# Designing a minibinder against a DUF4377 protein

Our target is a DUF4377 domain-containing protein from Bacteroidota, and the sequence may represent a single domain. Our site is a patch of strands and loops, facing a helical binder of 69 residues.

Target sequence: MKTIGILLLTVLLFSCSADDAQVTSEEVTLFVNHYKTTSVVNGTSLLIQENAAIGTTEFQKTPSINGFTFEPGFTYTLNAKKTITENAGTNATTTSYELISIEAQNEVDPAATFTVPLARFVNGLGYVSWLVGNQQTGFVLSNEITIDCGTLCPSLESVHANQEIATGVFIHGEEGIYQLQELY

Starting binder: NPFDFLSKFKNRKELYKEFKKWSKKKLENFAKFLAEYIEENADDFDEETIKQVSDAYEIAQLAYEVLSQ

The predicted pose of the binder on its target:
């Protein structure tokens, strides 16, 4: 009698399905831009466009695409498996992507410029800076991407030291370095 | 959106008690969701409204730290 009751309780106690997230998946086409931007949550993120969004002006951020090795300075067209996971009871969702195939890869003009936020004021979070280091050690975005600050190193030092809001204009350097062209 | 969930809790203490019941993975994922929501949407709300989400983010980080000890 007690043994049968304990087994039933044990089975119920080991059931994890109540905490299981709901998962849906579909295949999508992704365009991947040639540079990473800064992200509050992830430090850096890829810039992507999905399906009908490809060719528009808006990009979404994703920290990575599983099985995909990003090389700065190239745009990509990918087929990917998109997985949406809903956190049970919270209305929170997360999205992940897994590489299926690389359909295209195109090198961008080495003179092409791009912009990356270096430090911002985010309503609700306060001041957020992705700049790490100084003129002596060098500057790095999010402990990941080396900045060659060129003639603008004193200006970049000022952003860091004085908690200024800043955006950098870059071109691609060797070995994934961002070469700073303009700071505003 | 986080507001429907967060409205279930009367104060910071009650939300913290709920978060302490969660797995570390669920809590970490929810904190990431909240931070992403703020980054993407803060300009669409006044500071007082979005502060509700940023307070929840702080409480989730606190609970995660305690659960990680």
């Amino acid at each position: 009698m007690k043994t049968i009751g304990i087994l039933l309780l044990t089975v119920l106690l080991f059931s994890c399905s109540a905490d299981d997230a709901q998962v849906t998946s579909e295949e999508v086409t992704l365009f991947v831009n040639h540079y990473k931007t800064t992200s509050v949550v992830n430090g850096t993120s890829l810039l992507i466009q999905e399906n009908a969004a490809i060719g528009t002006t808006e990009f979404q951020k994703t920290p990575s695409i599983n099985g995909f090795t990003f090389e700065p300075g190239f745009t990509y067209t990918l087929n990917a498996k998109k997985t949406i996971t809903e956190n049970a009871g919270t209305n929170a969702t997360t999205t992940s992507y897994e590489l299926i195939s690389i359909e295209a890869q195109n090198e961008v003009d080495p003179a092409a410029t791009f912009t990356v936020p270096l430090a911002r004021f985010v309503n609700g979070l306060g001041y957020v800076s992705w700049l790490v280091g100084n003129q002596q050690t060098g500057f790095v975005l999010s402990n990941e991407i080396t900045i060659d600050c060129g003639t603008l190193c004193p200006s970049l030092e000022s952003v860091h030291a004085n908690q200024e809001i800043a955006t950098g204009v870059f071109i691609h350097g060797e070995e994934g370095i961002y070469q700073l062209q303009e700071l505003y | 959106n986080p507001f429907d969930f967060l409205s279930k809790f009367k104060n910071r203490k009650e939300l913290y008690k709920e978060f302490k019941k969660w797995s570390k993975k669920k809590l970490e994922n929810f904190a990431k969701f909240l931070a992403e929501y703020i980054e993407e949407n803060a300009d669409d709300f006044d500071e007082e409204t979005i502060k509700q989400v940023s307070d929840a983010y702080e409480i989730a980080q606190l609970a995660y730290e305690v659960l990680s000890q």

At the start, the binder's helix 3 lies against target V41 and the stretch from N87 to A92, while the following loop and helix 4 meet target N123 to L125. Every structure and binding effect here is a model's prediction, and none is an experimental finding.

We compare each candidate with the parent sequence, the best design up to that point. Substitutions always belong to the binder, and target residues are labelled as such.

## Helix 3 and its neighbors

We begin with F33W+I38F+A42I. F33 rests on target A92, I38 on target L125, and A42 lies against target N123, hydrogen bonding through its backbone. The combination is predicted to be damaging, and we keep the starting sequence. No reliable bound arrangement emerges. All three side chains grow, so crowding is a plausible cause.

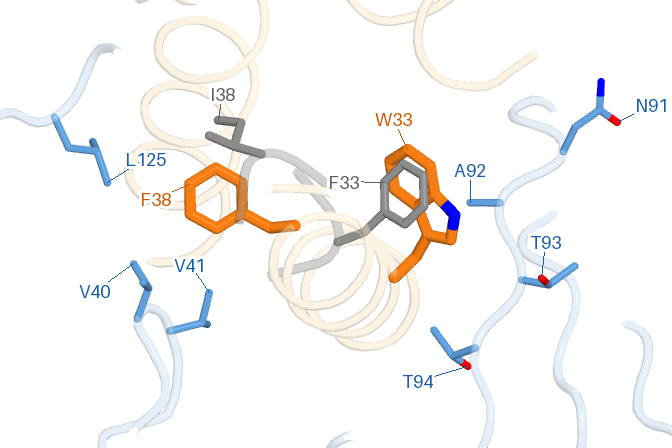
I38F and F33W near target V41, A92 and L125, with old side chains gray, new ones orange and target residues blue, as in all the close-ups. Dashes in these pictures mark polar contacts in a single prediction; the text goes by what most predictions agree on, which may be fewer bonds.

Now consider N1D+K26L+N29H. N1 grazes target N91, and N29 grazes target N87. K26 packs on target N87 and hydrogen bonds to the backbone of target A88. Predicted affinity rises, making this the parent sequence.

The binder shifts. H29 packs against target T85, E86, A92 and T94, with hydrogen bonds to T94 and the T85 backbone. L26 loses the lysine's hydrogen bond, and D1 stays marginal. Histidine, a flat ring with polar nitrogens, seems well suited to this threonine-rich surface, though the three changes share the credit.

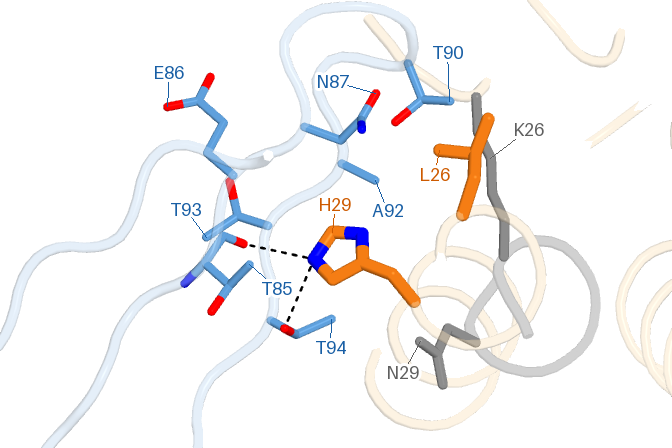
N29H and K26L beside target T85, N87, A92 and T94.

In E36Q+A42V, the glutamate now rests on target T94 and the alanine only brushes target V122 and N123. This pair is computed to be favorable and joins the parent sequence. Q36 adds a hydrogen bond to the backbone of target T95, perhaps because an amide can donate where a carboxylate cannot. V42 packs against target V40 and V122. These gains apparently outweigh a few contacts lost elsewhere.

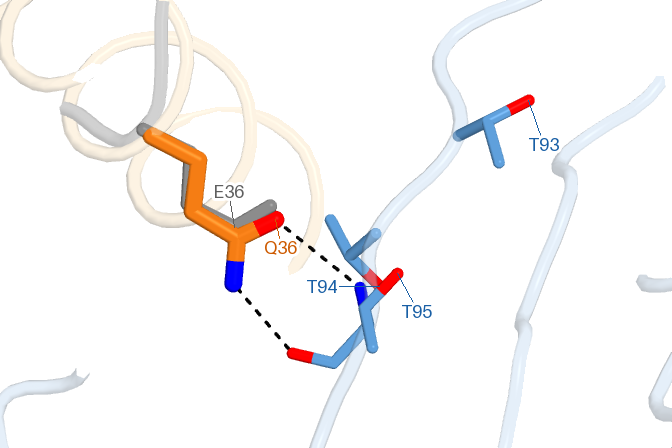
E36Q beside target T93, T94 and T95.

N11D+K25P changes two residues with no lasting target contact. It is predicted to be tolerated, with essentially no change, and the parent stands. Neither replacement engages the target. Proline often disrupts helices, but no cost is apparent here.

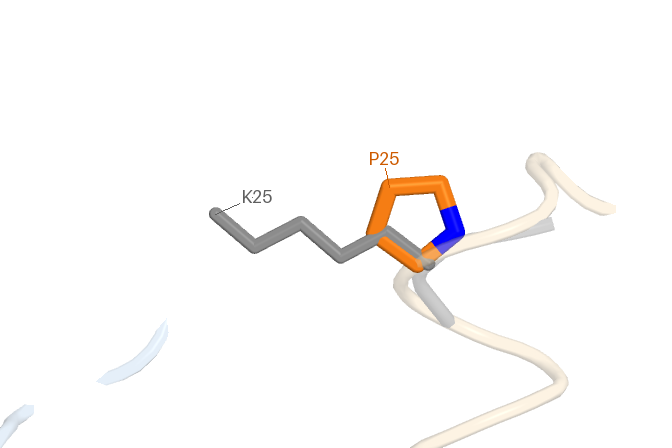
K25P, with no target residue close enough to draw.

Next is K32L+V42A, where K32 lies on target T94 and V42 on target V40 and V122. Predicted affinity falls, so we retain the parent. L32 still meets target T94, but A42 scarcely reaches the two valines. Lost hydrophobic packing is a likely explanation, although the leucine may contribute.

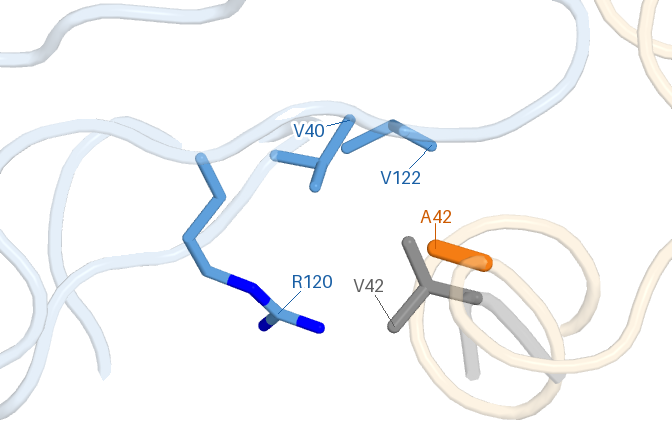
V42A near target V40, R120 and V122.

## Around target V41, K61 and R120

Take L26D+E39V+E47Y. L26 skims target A18, N87 and T90. E39 hydrogen bonds to target S39 and forms a salt bridge with target K61, while E47 packs on target N123 and G124. The set is predicted to be severely damaging and is discarded. The model cannot place this binder with confidence. Valine can make neither of E39's polar interactions, which offers one possible reason.

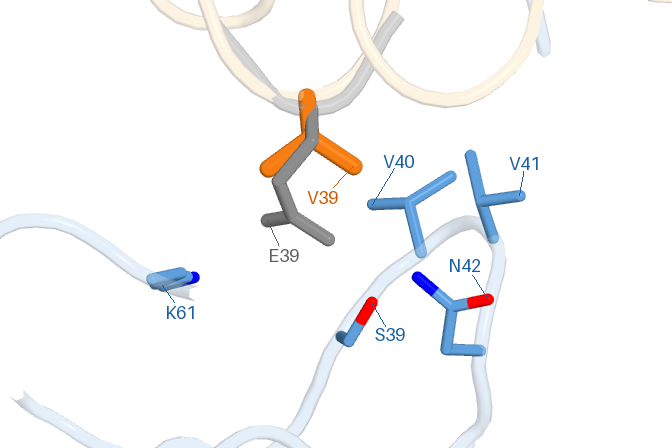
E39V overlaid on the parent's pose, near target S39, V41 and K61.

With A35E+K51R, we replace an alanine that sits on target V41 and a lysine that grazes target G124. Predicted affinity is about level, and the parent stays. E35 reaches target N42 as well as V41, and R51 remains peripheral. An extra contact need not bring a benefit.

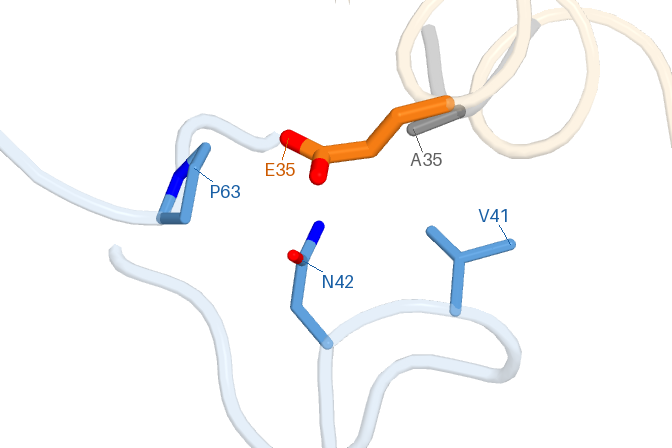
A35E beside target V41, N42 and P63.

In I38K+D43Y+F45Y, I38 starts against target V41, D43 forms a salt bridge with target R120, and F45 lightly meets target N123. This candidate is computed to be strongly unfavorable, and we set it aside. It has no convincing binding geometry. Putting a charge beside a valine and removing an ion pair could each be costly.

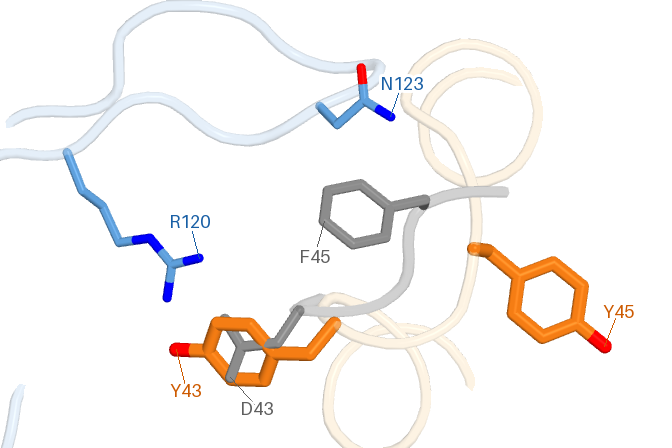
D43Y and F45Y overlaid on the parent's pose, near target R120 and N123.

E39I+D44N alters the glutamate that contacts target S39 and K61, along with an aspartate that just brushes target N123. Predicted affinity falls sharply, leaving the parent in place. Again the binder cannot be positioned reliably. Both candidates with a branched hydrophobic residue at 39 fare this way, suggesting that the acid matters, though neither tests it alone.

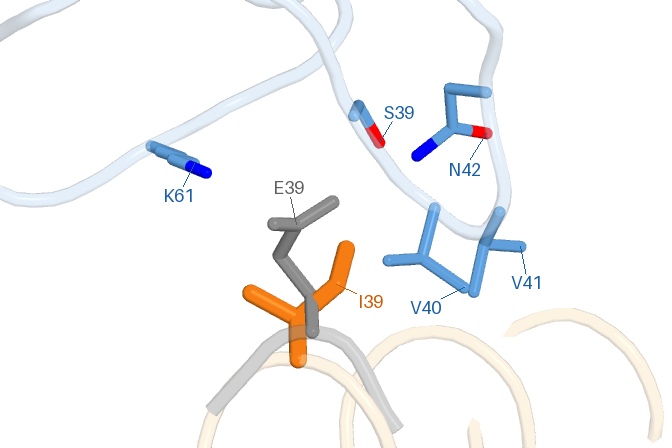
E39I overlaid on the parent's pose, near target S39, V41 and K61.

## Along the target face of helix 3

We turn to L26Y+K32M+A35S. L26 has only glancing contact with target A18, N87 and T90, K32 rests on target T94, and A35 on target V41. The combination is predicted to be advantageous and becomes the parent sequence.

Y26 packs on target N87 and A88 and hydrogen bonds to the backbone at A88 and T90. M32 and S35 keep their predecessors' partners, while F5 gains contact with target T90 and H29 with target N87. Tyrosine plausibly helps by carrying a hydroxyl on a rigid ring out to the loop's backbone, but its effect is not isolated.

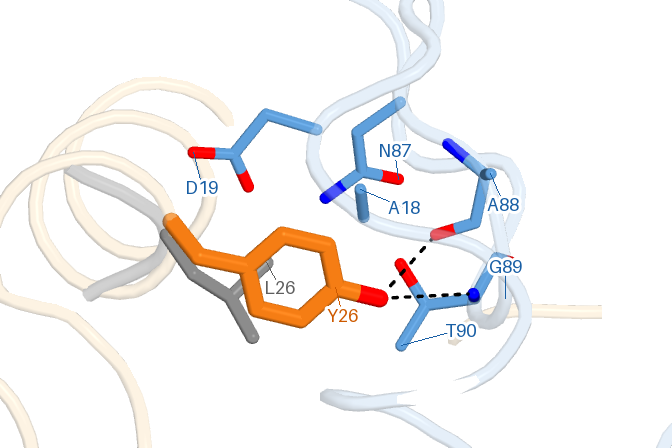
L26Y beside target N87, A88, G89 and T90.

For S7A+I38V, the serine has no steady partner and the isoleucine packs on target V41. The pair is computed to be unfavorable and is dropped. V38 still meets target V41, yet Y26 loses its contacts with target A88, and W22 leaves target T90. A shorter side chain at 38 may subtly reseat the helix.

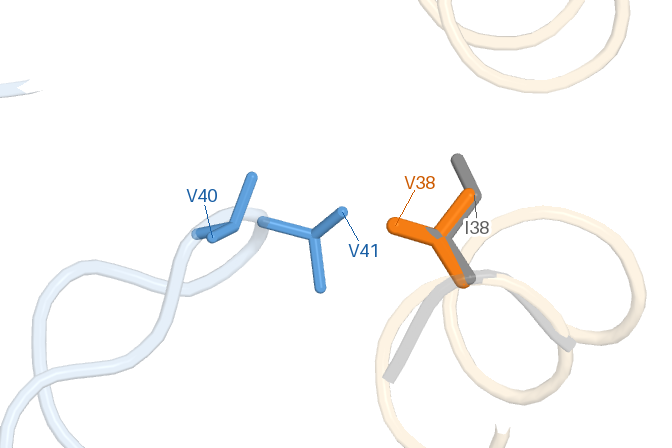
I38V beside target V40 and V41.

Next comes F30M+Q36Y+D43N. F30 covers target T90 and A92, Q36 packs on target T94 and bonds to the T95 backbone, and D43 pairs with target R120. Predicted affinity falls steeply, so the parent remains. No dependable complex appears. Lost ring packing, extra bulk at 36 and the missing charge at 43 are all possible causes.

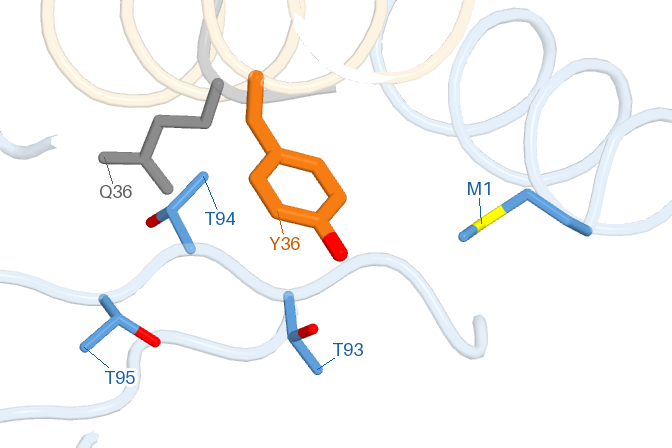
Q36Y near target T93, T94 and T95.

In K25P+I38V, K25 now grazes target D19, and I38 rests on target V41. This is predicted to be damaging, and we keep the parent. P25 makes no lasting contact. V38 holds its partner, but Y26 again loses target A88 and W22 loses target T90. Since K25P was tolerated in an earlier background, suspicion falls on the valine.

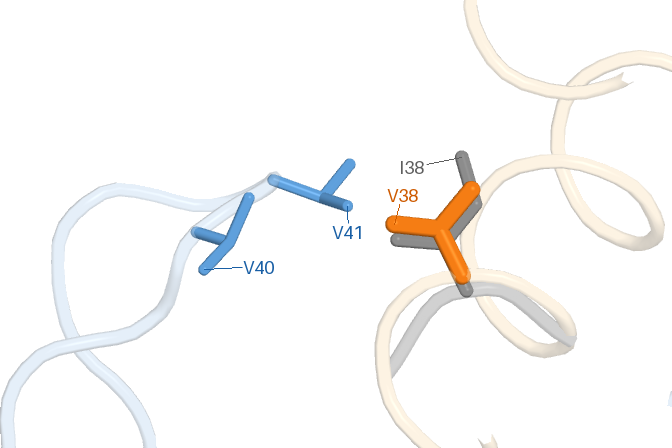
I38V next to target V40 and V41.

## Helix 1 and the target loop at T90

Consider P2A+F30M+S35A. Both P2 and F30 pack on target T90 and A92, and S35 on target V41. The set is computed to be unfavorable and is not kept. A2 retains target A92 and forms a backbone-to-backbone hydrogen bond with target T90, using an amide hydrogen that proline lacks. However, M30 loses target A92, A35 only skims target V41, and Y26 loses its hydrogen bonds to the loop. The rings at 2 and 30 may help hold that loop in register.

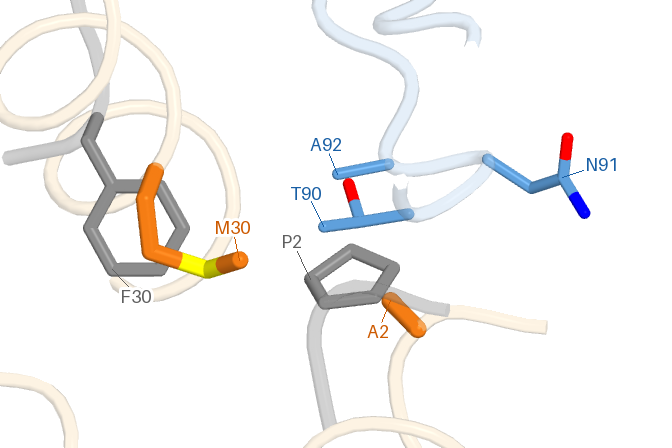
P2A and F30M around target T90, N91 and A92.

P2A+K25P+A60L changes the proline on target T90 and A92, the lysine near target D19, and an alanine without steady contact. Predicted affinity falls, and the parent is unchanged. P25 and L60 do not engage the target. A2 again bonds to the backbone of target T90 while Y26 loses its own hydrogen bonds, which looks like a poor exchange.

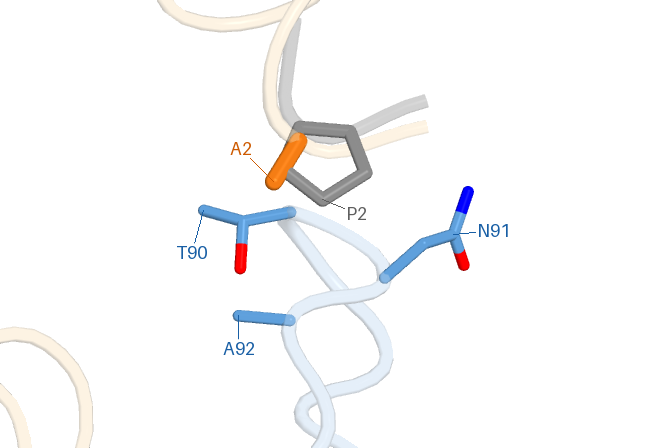
P2A beside target T90, N91 and A92.

P2A+I38V combines changes at the proline on target T90 and A92 and the isoleucine on target V41. It is predicted to be heavily damaging, so we keep the parent. A2 makes its backbone bond but no longer packs on target A92. V38 still touches target V41, whereas E39 loses that contact, and Y26 trades target A88 for A18. Two small trims may loosen both ends of the interface together.

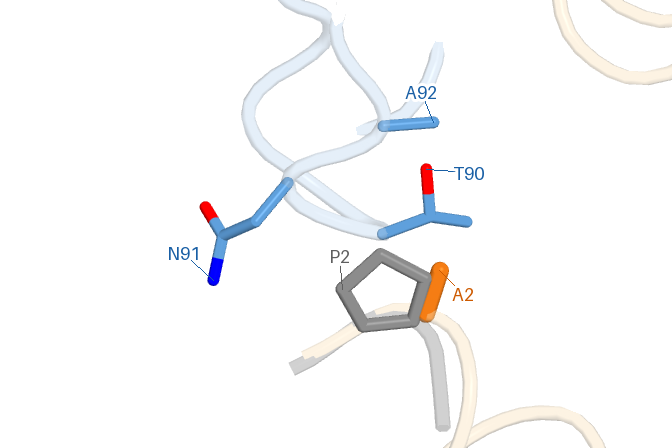
P2A near target T90, N91 and A92.

## What this target wants

The best design is the parent established by L26Y+K32M+A35S. Relative to the start, it carries N1D+K26Y+N29H+K32M+A35S+E36Q+A42V, with a confidently modelled interface and much better predicted binding.

Final binder: DPFDFLSKFKNRKELYKEFKKWSKKYLEHFAMFLSQYIEENVDDFDEETIKQVSDAYEIAQLAYEVLSQ

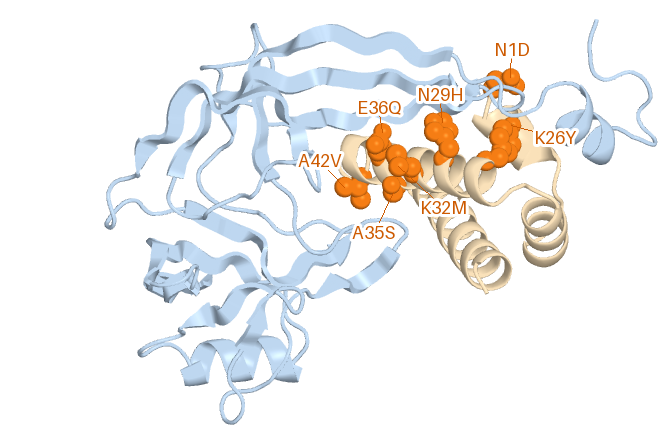
The final complex, with the target pale blue, the binder pale orange and side chains that differ from the start as orange spheres.

The predictions favor a helix 3 that combines packing with hydrogen bonds to the target backbone. That means tyrosine at 26 for target A88 and T90, histidine at 29 for target T85 and T94, and glutamine at 36 for target T95. The rings of P2, F5, W22, F30 and F33 gather around target T90 and A92, and M32 lies on target T94.

Further along, they favor isoleucine at 38 against target V41, and acids at 39 and 43 facing target K61 and R120. Valine appears preferable to alanine at 42, though its packing is not a steady feature of the final model. Position 35 seems more permissive.

They argue against removing either salt bridge, trimming P2 or I38, and enlarging several interface residues at once. Because substitutions always came in groups, each preference is an inference, best supported where the same pattern recurs with different partners.